The binder covers a mixed surface on a nucleotidyltransferase family protein from Actinomycetes: nonpolar side chains from two helices, a short stretch of strand, and a long loop rich in charged and polar residues. It is a 64-residue minibinder that meets this surface mainly with its strands and their connecting loops.

Target sequence: MSGPIVLERTIAVHHRLRDAGIPNAVGGALALAYHVDDPRATQDIDINVWVPGDRASDVLDALPADVPWTDETLAVIARDEQVRIFWPVASQVPIPLDLFFASDELHRVAAQRCLTVPMLKTSVEILSATDLAVFKALFDRPKDWPDILALRDAHDSTLDLAEAIRWVTDLVGADDDRVRKLGDLCRHTAG

Starting binder: MEFKEGKRYRASPELDGKEYILEAIVYIEDGKRYLFSAESDDENEITVFVAKEENADKYFEEIE

Modelled complex:
Amino acid sequence: MSGPIVLERTIAVHHRLRDAGIPNAVGGALALAYHVDDPRATQDIDINVWVPGDRASDVLDALPADVPWTDETLAVIARDEQVRIFWPVASQVPIPLDLFFASDELHRVAAQRCLTVPMLKTSVEILSATDLAVFKALFDRPKDWPDILALRDAHDSTLDLAEAIRWVTDLVGADDDRVRKLGDLCRHTAG
Amino acid sequence: MEFKEGKRYRASPELDGKEYILEAIVYIEDGKRYLFSAESDDENEITVFVAKEENADKYFEEIE
């Protein structure tokens, strides 16, 4: 049971949703790890689901059968357009499964520039470096900014910081501190 | 060092000091990625690391 269960479950969710006609991509720390130079640990499964939250029942119905969800799960999605579901593991701490639903043009654009990457013996789609940077800037947690710096420093070909700045500016306004923070990253010179 | 799929490695203390199995070496446009999964140690959480080749060399050692 202890093998690559996080990876196996990520693949299972991604493929089941895709096979049900629900476009989606892996996000979060697992996607970030494909883009950055330093190793990244994760215990969570983060999935961006490229349909709006009012499609939540279709999404939940397509999940692996052992993912526990209830009417409360639907209520959380309706309120927050995201949800965390604790996915049981026999005799172990459950694995969090985070679902993030699409709500605006940013999500439509992010869906269009996902990357297909190998994972174990198959493939999944992951967020581009640009969209990881945008989402992290919007979340604006203290840990998100070192992650954006790591994306810049990795020189990943899918990172367009100017594009990320444009999106964040459009969404939060030019006077928002997050726009200044991103701009500082672009203007910072090494040494 | 030559990494082999299915072998066990120990993460350096600056990561978490745990034992991992190298589950896969995969290839993307920008190079290799090494997918490590921790063996369960009691009731602890299951952890995955994904690392570029230079970081696999830096942070993971063969278990003797």
């Amino acid at each position: 049971m202890s093998g690559p269960i996080v990876l196996e479950r990520t693949i299972a969710v991604h493929h089941r949703l895709r096979d049900a006609g629900i476009p989606n991509a892996v996000g979060g720390a697992l996607a970030l790890a494909y883009h950055v130079d330093d190793p990244r640990a994760t215990q969570d499964i983060d999935i961006n689901v490229w349909v709006p939250g009012d499609r939540a029942s279709d999404v939940l119905d397509a999940l692996p059968a052992d993912v526990p969800w209830t009417d409360e799960t639907l209520a959380v999605i309706a309120r927050d357009e995201q949800v965390r579901i604790f996915w049981p593991v026999a005799s172990q701490v459950p694995i969090p499964l985070d679902l993030f639903f699409a709500s605006d043009e940013l999500h439509r654009v992010a869906a269009q520039r996902c990357l297909t990457v190998p994972m174990l013996k198959t493939s999944v789609e992951i967020l581009s470096a640009t969209d990881l940077a945008v989402f992290k800037a919007l979340f604006d947690r203290p840990k998100d900014w070192p992650d954006i710096l790591a994306l810049r420093d990795a020189h990943d070909s899918t990172l367009d910081l100017a594009e990320a700045i444009r999106w964040v500016t459009d969404l939060v306004g030019a006077d928002d501190d997050r726009v200044r923070k991103l701009g500082d990253l672009c203007r910072h010179t090494a040494g | 060092m030559e990494f082999k799929e299915g072998k066990r490695y120990r993460a350096s203390p600056e990561l978490d000091g745990k034992e991992y199995i190298l589950e896969a070496i995969v290839y993307i446009e920008d190079g290799k990625r090494y997918l490590f999964s921790a063996e369960s140690d009691d009731e602890n959480e299951i952890t995955v690391f994904v690392a570029k080749e230079e970081n696999a060399d830096k942070y993971f050692e063969e278990i003797e």

These effects are computational: every structure and outcome comes from prediction rather than from an assay. Each variant is built on the baseline, the best design so far, and compared with it. Edits always refer to binder positions.

## Variant 1

Q: How would you characterise the predicted binding of I46M/F49H?

A: Greatly impaired. In the baseline, loop residue I46 sits against target I5, V6, V89 and Q92, while strand residue F49 covers target P39, R40 and A41. A flexible methionine and a smaller, more polar histidine may fit these patches poorly, but the variant has no reliable pose to inspect.

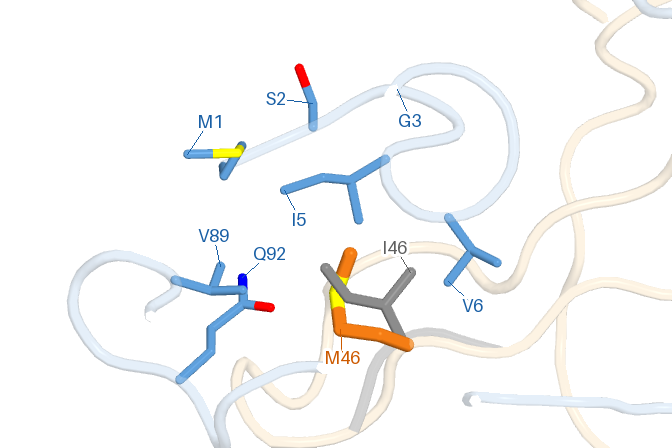
I46M near target I5, V6, V89 and Q92, with the old side chain gray, the new one orange and target residues blue. The close-ups each come from a single predicted structure, whose polar contacts are dashed; the text follows the consensus of the predictions, so the two can differ.

## Variant 2

Q: Is binding predicted to be worse or better with V26M/S37T?

A: Worse. These strand positions each rest on a target proline, V26 on P118 and S37 on P4. Both edits add bulk, which could crowd the rings, though the binder's placement becomes too uncertain to tell.

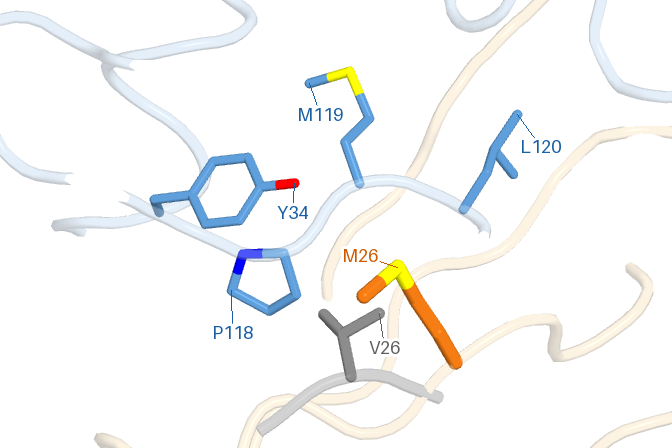
V26M beside target Y34, P118, M119 and L120.

## Variant 3

Q: What is the computed verdict on R33V/K52S?

A: Strongly detrimental, with no dependable pose. Strand residue R33 lies along target Y34 and hydrogen bonds to its backbone, and loop residue K52 forms a salt bridge with target D37. Short, uncharged replacements presumably cannot supply those polar links.

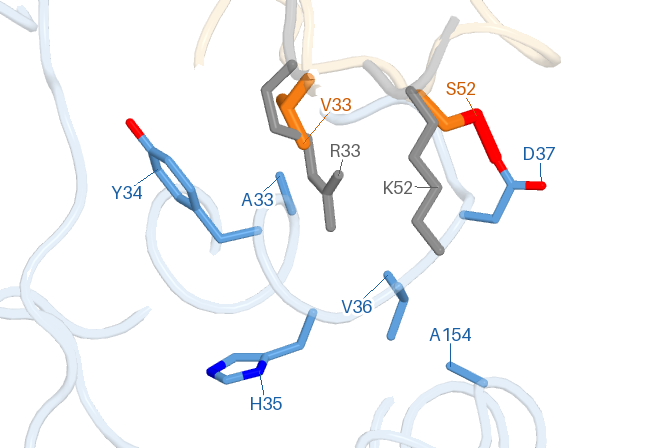
R33V/K52S near target A33, Y34, V36 and D37.

## Variant 4

Q: How does A24V/I46L fare in predicted binding?

A: It is greatly impaired. Valine enlarges strand residue A24 where it touches target L120, and leucine moves the branch point of I46. Both stay nonpolar, so shape may be the problem, but the model finds no convincing arrangement to show it.

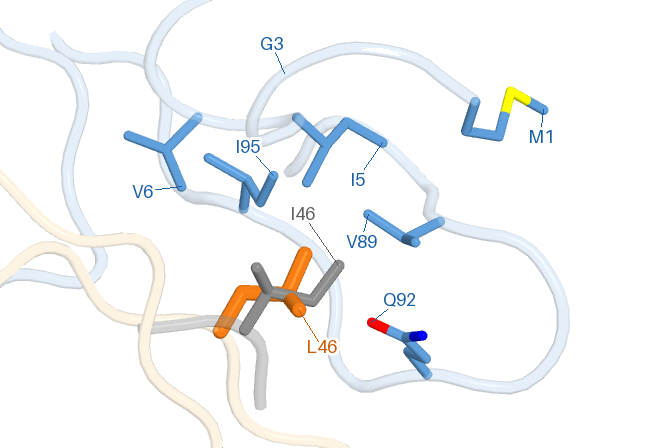
I46L among target I5, V6, V89, Q92 and I95.

## Variant 5

Q: Does S40P/N44P make predicted binding worse or better?

A: Better, and both edits enter the baseline. The old loop residues only graze target Q92. Now P40 leans on it and P44 makes a backbone hydrogen bond with target V93, although binder I46 loses touch with Q92. Proline restricts the backbone, so the pair may hold the loop in a shape that suits the target.

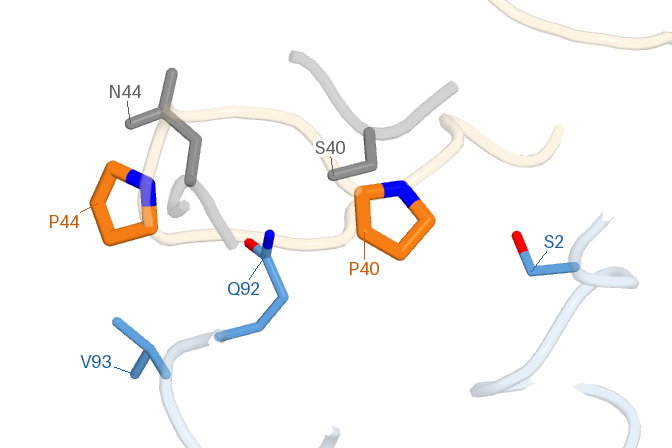
S40P/N44P beside target S2, Q92 and V93.

## Variant 6

Q: What is the predicted verdict on V48I/K52E?

A: Detrimental. Strand residue V48 nestles against target V6 and L7 and pairs its backbone with target T42. The pose shifts in the variant, leaving I48 against target A41 instead. E52 has no lasting contact, as one might expect when an acid replaces the lysine facing target D37. Either edit could be responsible.

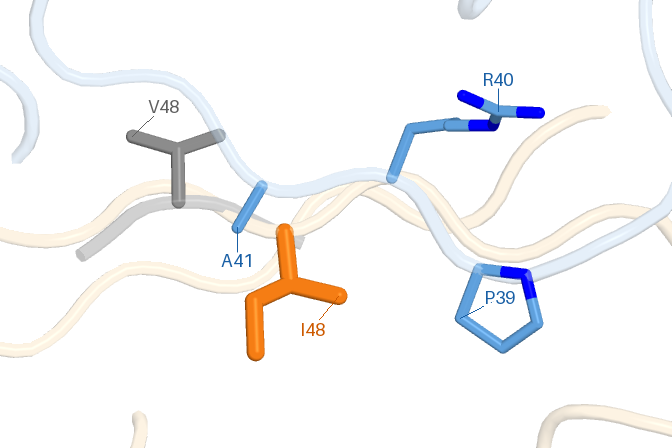
V48I near target P39, R40 and A41, with the old binder laid onto the new pose.

## Variant 7

Q: How would you describe the modelled binding of R33H/I46H?

A: Impaired. H46 trades target V6 for Q92 and I95, and hydrogen bonds to target Q92 and the V93 backbone. H33, however, loses the arginine's hydrogen bond and hardly reaches target Y34. That loss, or the cost of a polar ring among nonpolar neighbours at 46, may outweigh the new bonds.

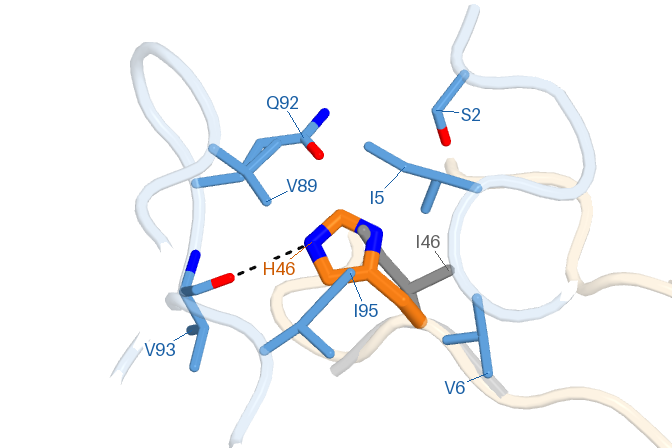
I46H among target I5, V6, V89, Q92, V93 and I95.

## Variant 8

Q: Should we expect worse or better binding from R33Q/E43Q?

A: Much worse, and no pose is trustworthy. Glutamine can hydrogen bond but lacks the reach and charge that R33 brings to target Y34. Loop residue E43 only brushes target Q92, which makes position 33 the likelier cause, though the edits are not separated.

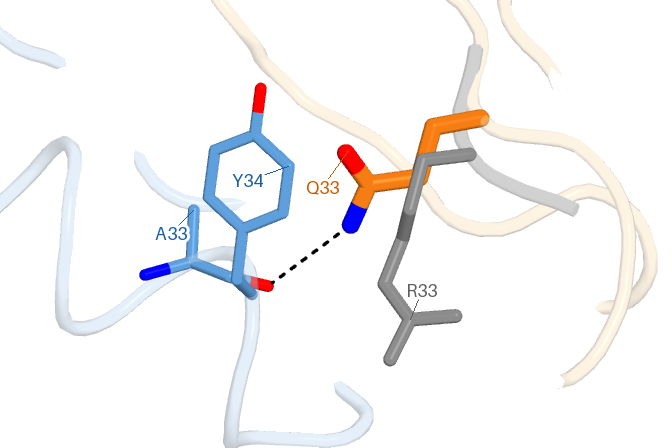
R33Q beside target A33 and Y34.

## Variant 9

Q: What verdict does the prediction give A24L/V26I?

A: Strongly detrimental. Both edits enlarge nonpolar side chains on the same strand, facing target L120 and P118. Extra hydrophobic bulk may be hard to accommodate here, but that is an inference without a credible pose behind it.

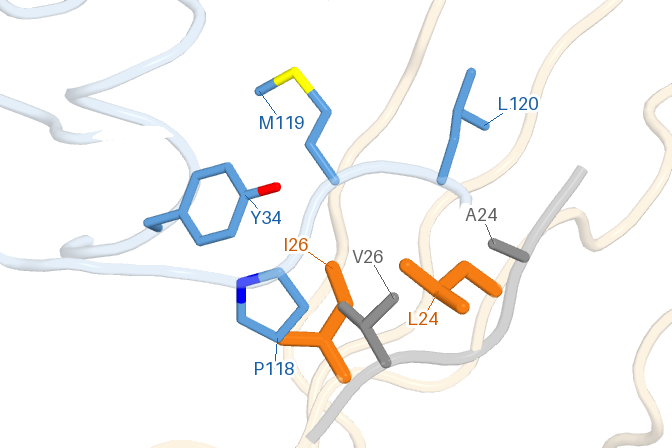
A24L/V26I facing target Y34, P118, M119 and L120.

## Variant 10

Q: What is the predicted binding outcome of E23F/K52H?

A: Impaired binding. Strand residue E23 touches target P4, and F23 extends this to target L7 and L120. Meanwhile binder L35 loses target L7 and M119, and binder A24 loses target L120, so the ring may simply displace existing packing. H52 still touches target D37, but without the salt bridge.

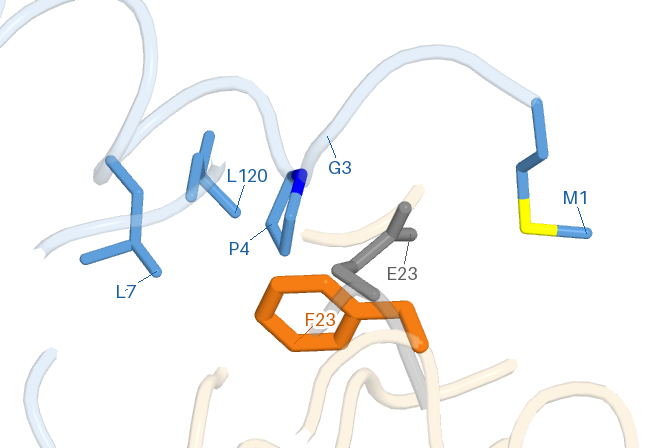
E23F near target P4, L7 and L120.

## Variant 11

Q: Is computed binding worse or better with V48A/F49K?

A: Much worse. Alanine trims the side chain facing target V6 and L7, while lysine replaces the ring over target P39, R40 and A41 and could put positive charge near that arginine. With no firm pose, this variant cannot divide the blame.

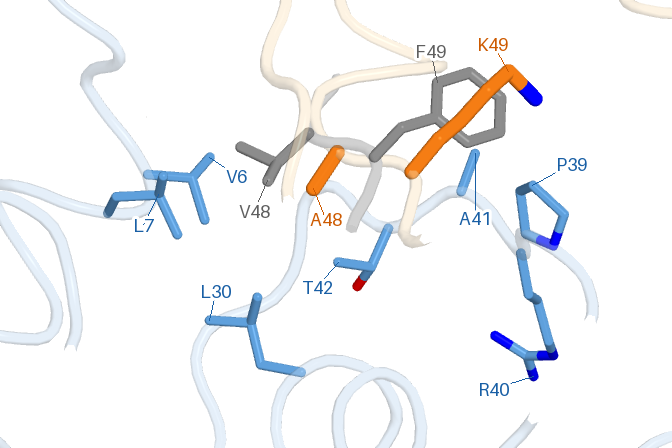
V48A/F49K near target V6, L7, P39, R40, A41 and T42.

## Variant 12

Q: What is the modelled verdict on A24E/V48A?

A: Beneficial, and both edits are carried forward. E24 keeps the contact with target L120, hydrogen bonds to the backbone of target L120 and K121, and forms a salt bridge with K121. A48 loses the valine's contacts in this model and only skims target R40 and A41.

The glutamate is the plausible source of the gain, though it is not tested alone. Since V48A is tolerated here, F49K becomes the main suspect in the previous variant.

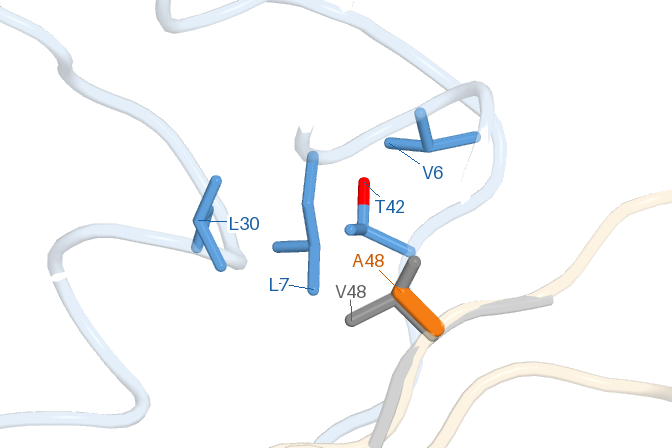
V48A near target V6, L7, L30 and T42.

## Variant 13

Q: How would you characterise the computed binding of N55V?

A: Improved, so V55 joins the baseline. This helix position gives up a hydrogen bond to the backbone of target D37, and valine makes only faint contact with target D37, D38 and P39. The local contacts do not explain the gain. Farther away, binder P40 picks up target S2, and the backbones of binder P40 and E43 hydrogen bond to target Q92, hinting that the binder seats differently.

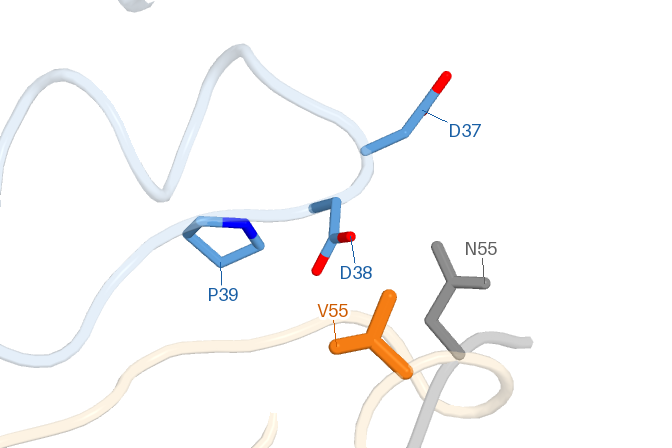
N55V beside target D37, D38 and P39.

## Variant 14

Q: Is predicted binding worse or better with I46F/T47I?

A: Much worse. F46 adds target V89 and I95 to the isoleucine's contacts, while strand position 47 moves from target T42 and Q43 to A41. Binder E43 and P44 lose their backbone hydrogen bonds to target Q92 and V93, suggesting that the larger ring pries the loop away. Losing the threonine's polar group may also contribute.

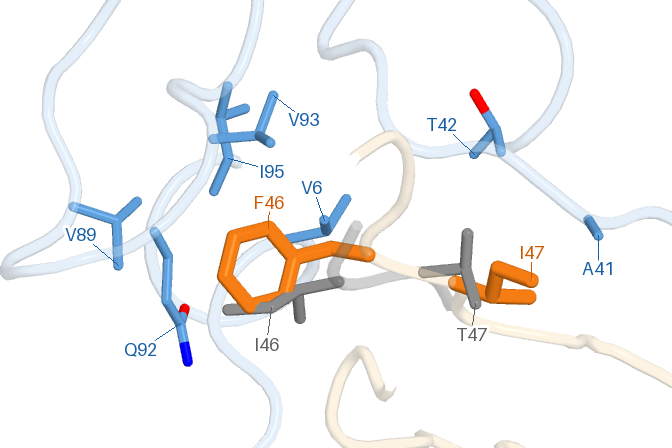
I46F/T47I near target A41, T42, V89, Q92, V93 and I95.

## Variant 15

Q: What is the predicted verdict on D57P?

A: Detrimental. Neither residue makes a consistent contact with the target from this helix position, but neighbouring binder K58 loses its salt bridge with target D38. Proline lacks a backbone NH and may distort the helix, a cost that new hydrogen bonds from binder T47 and V50 apparently do not repay.

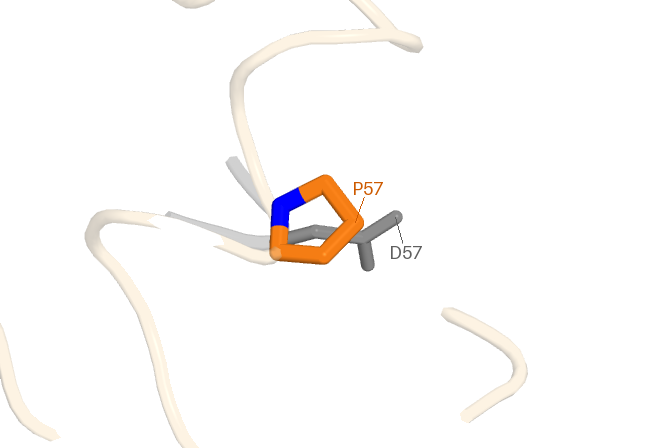
D57P, with no target residue close enough to be drawn.

## Variant 16

Q: What binding outcome is computed for I46F/D57P?

A: Greatly impaired binding. P57 stays clear of the target, and F46 again reaches target V89 and I95, while binder P40, E43 and P44 all lose their backbone hydrogen bonds to target Q92 or V93. The drop exceeds that of D57P alone, which supports the idea that phenylalanine unseats this loop.

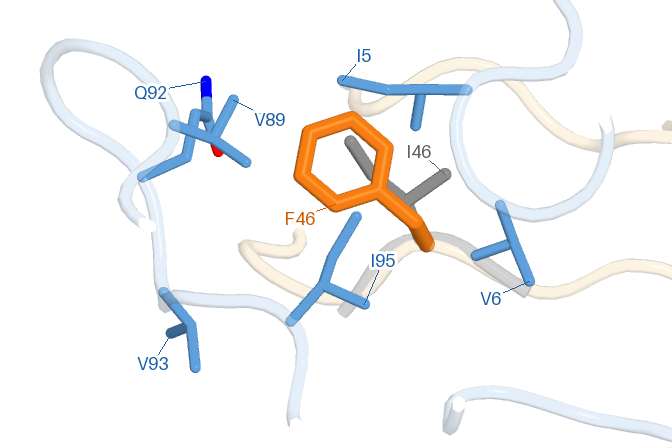
I46F among target I5, V6, V89, Q92, V93 and I95.

## What this target wants

The best design is variant 13, which carries A24E/S40P/N44P/V48A/N55V. It has a confidently modelled interface and is predicted to bind far better than the start.

Final binder: MEFKEGKRYRASPELDGKEYILEEIVYIEDGKRYLFSAEPDDEPEITAFVAKEEVADKYFEEIE

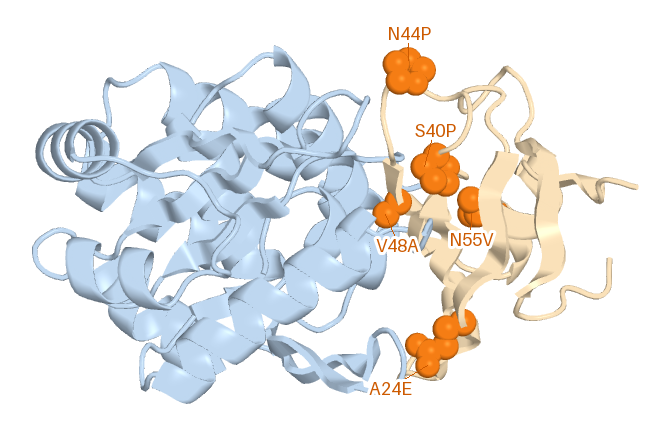
The final complex, with the target pale blue, the binder pale orange and side chains that differ from the start as orange spheres.

The predictions favor a compact nonpolar face: binder V26 and I28 on target P118, L35 on target L7 and M119, and F49 across target P39 to A41. Alanine suffices at 48, where the final model shows it against target V6 and L7 and pairing its backbone with target T42. Isoleucine remains the preferred residue at 46, beside target I5 and Q92.

Around that face, they favor long charged side chains with matching partners: E24 for target K121, K52 for target D37, K58 for target D38, and R33 for the backbone of target A33 and Y34. They also favor prolines at loop positions 40 and 44, next to target Q92 and V93, and valine at 55.

The changes to avoid are proline at helix position 57, an aromatic ring at 46, more nonpolar bulk at 23, 24 or 26, and the loss of R33, F49 or K52. Most of these appear only in paired edits, so their individual costs remain uncertain.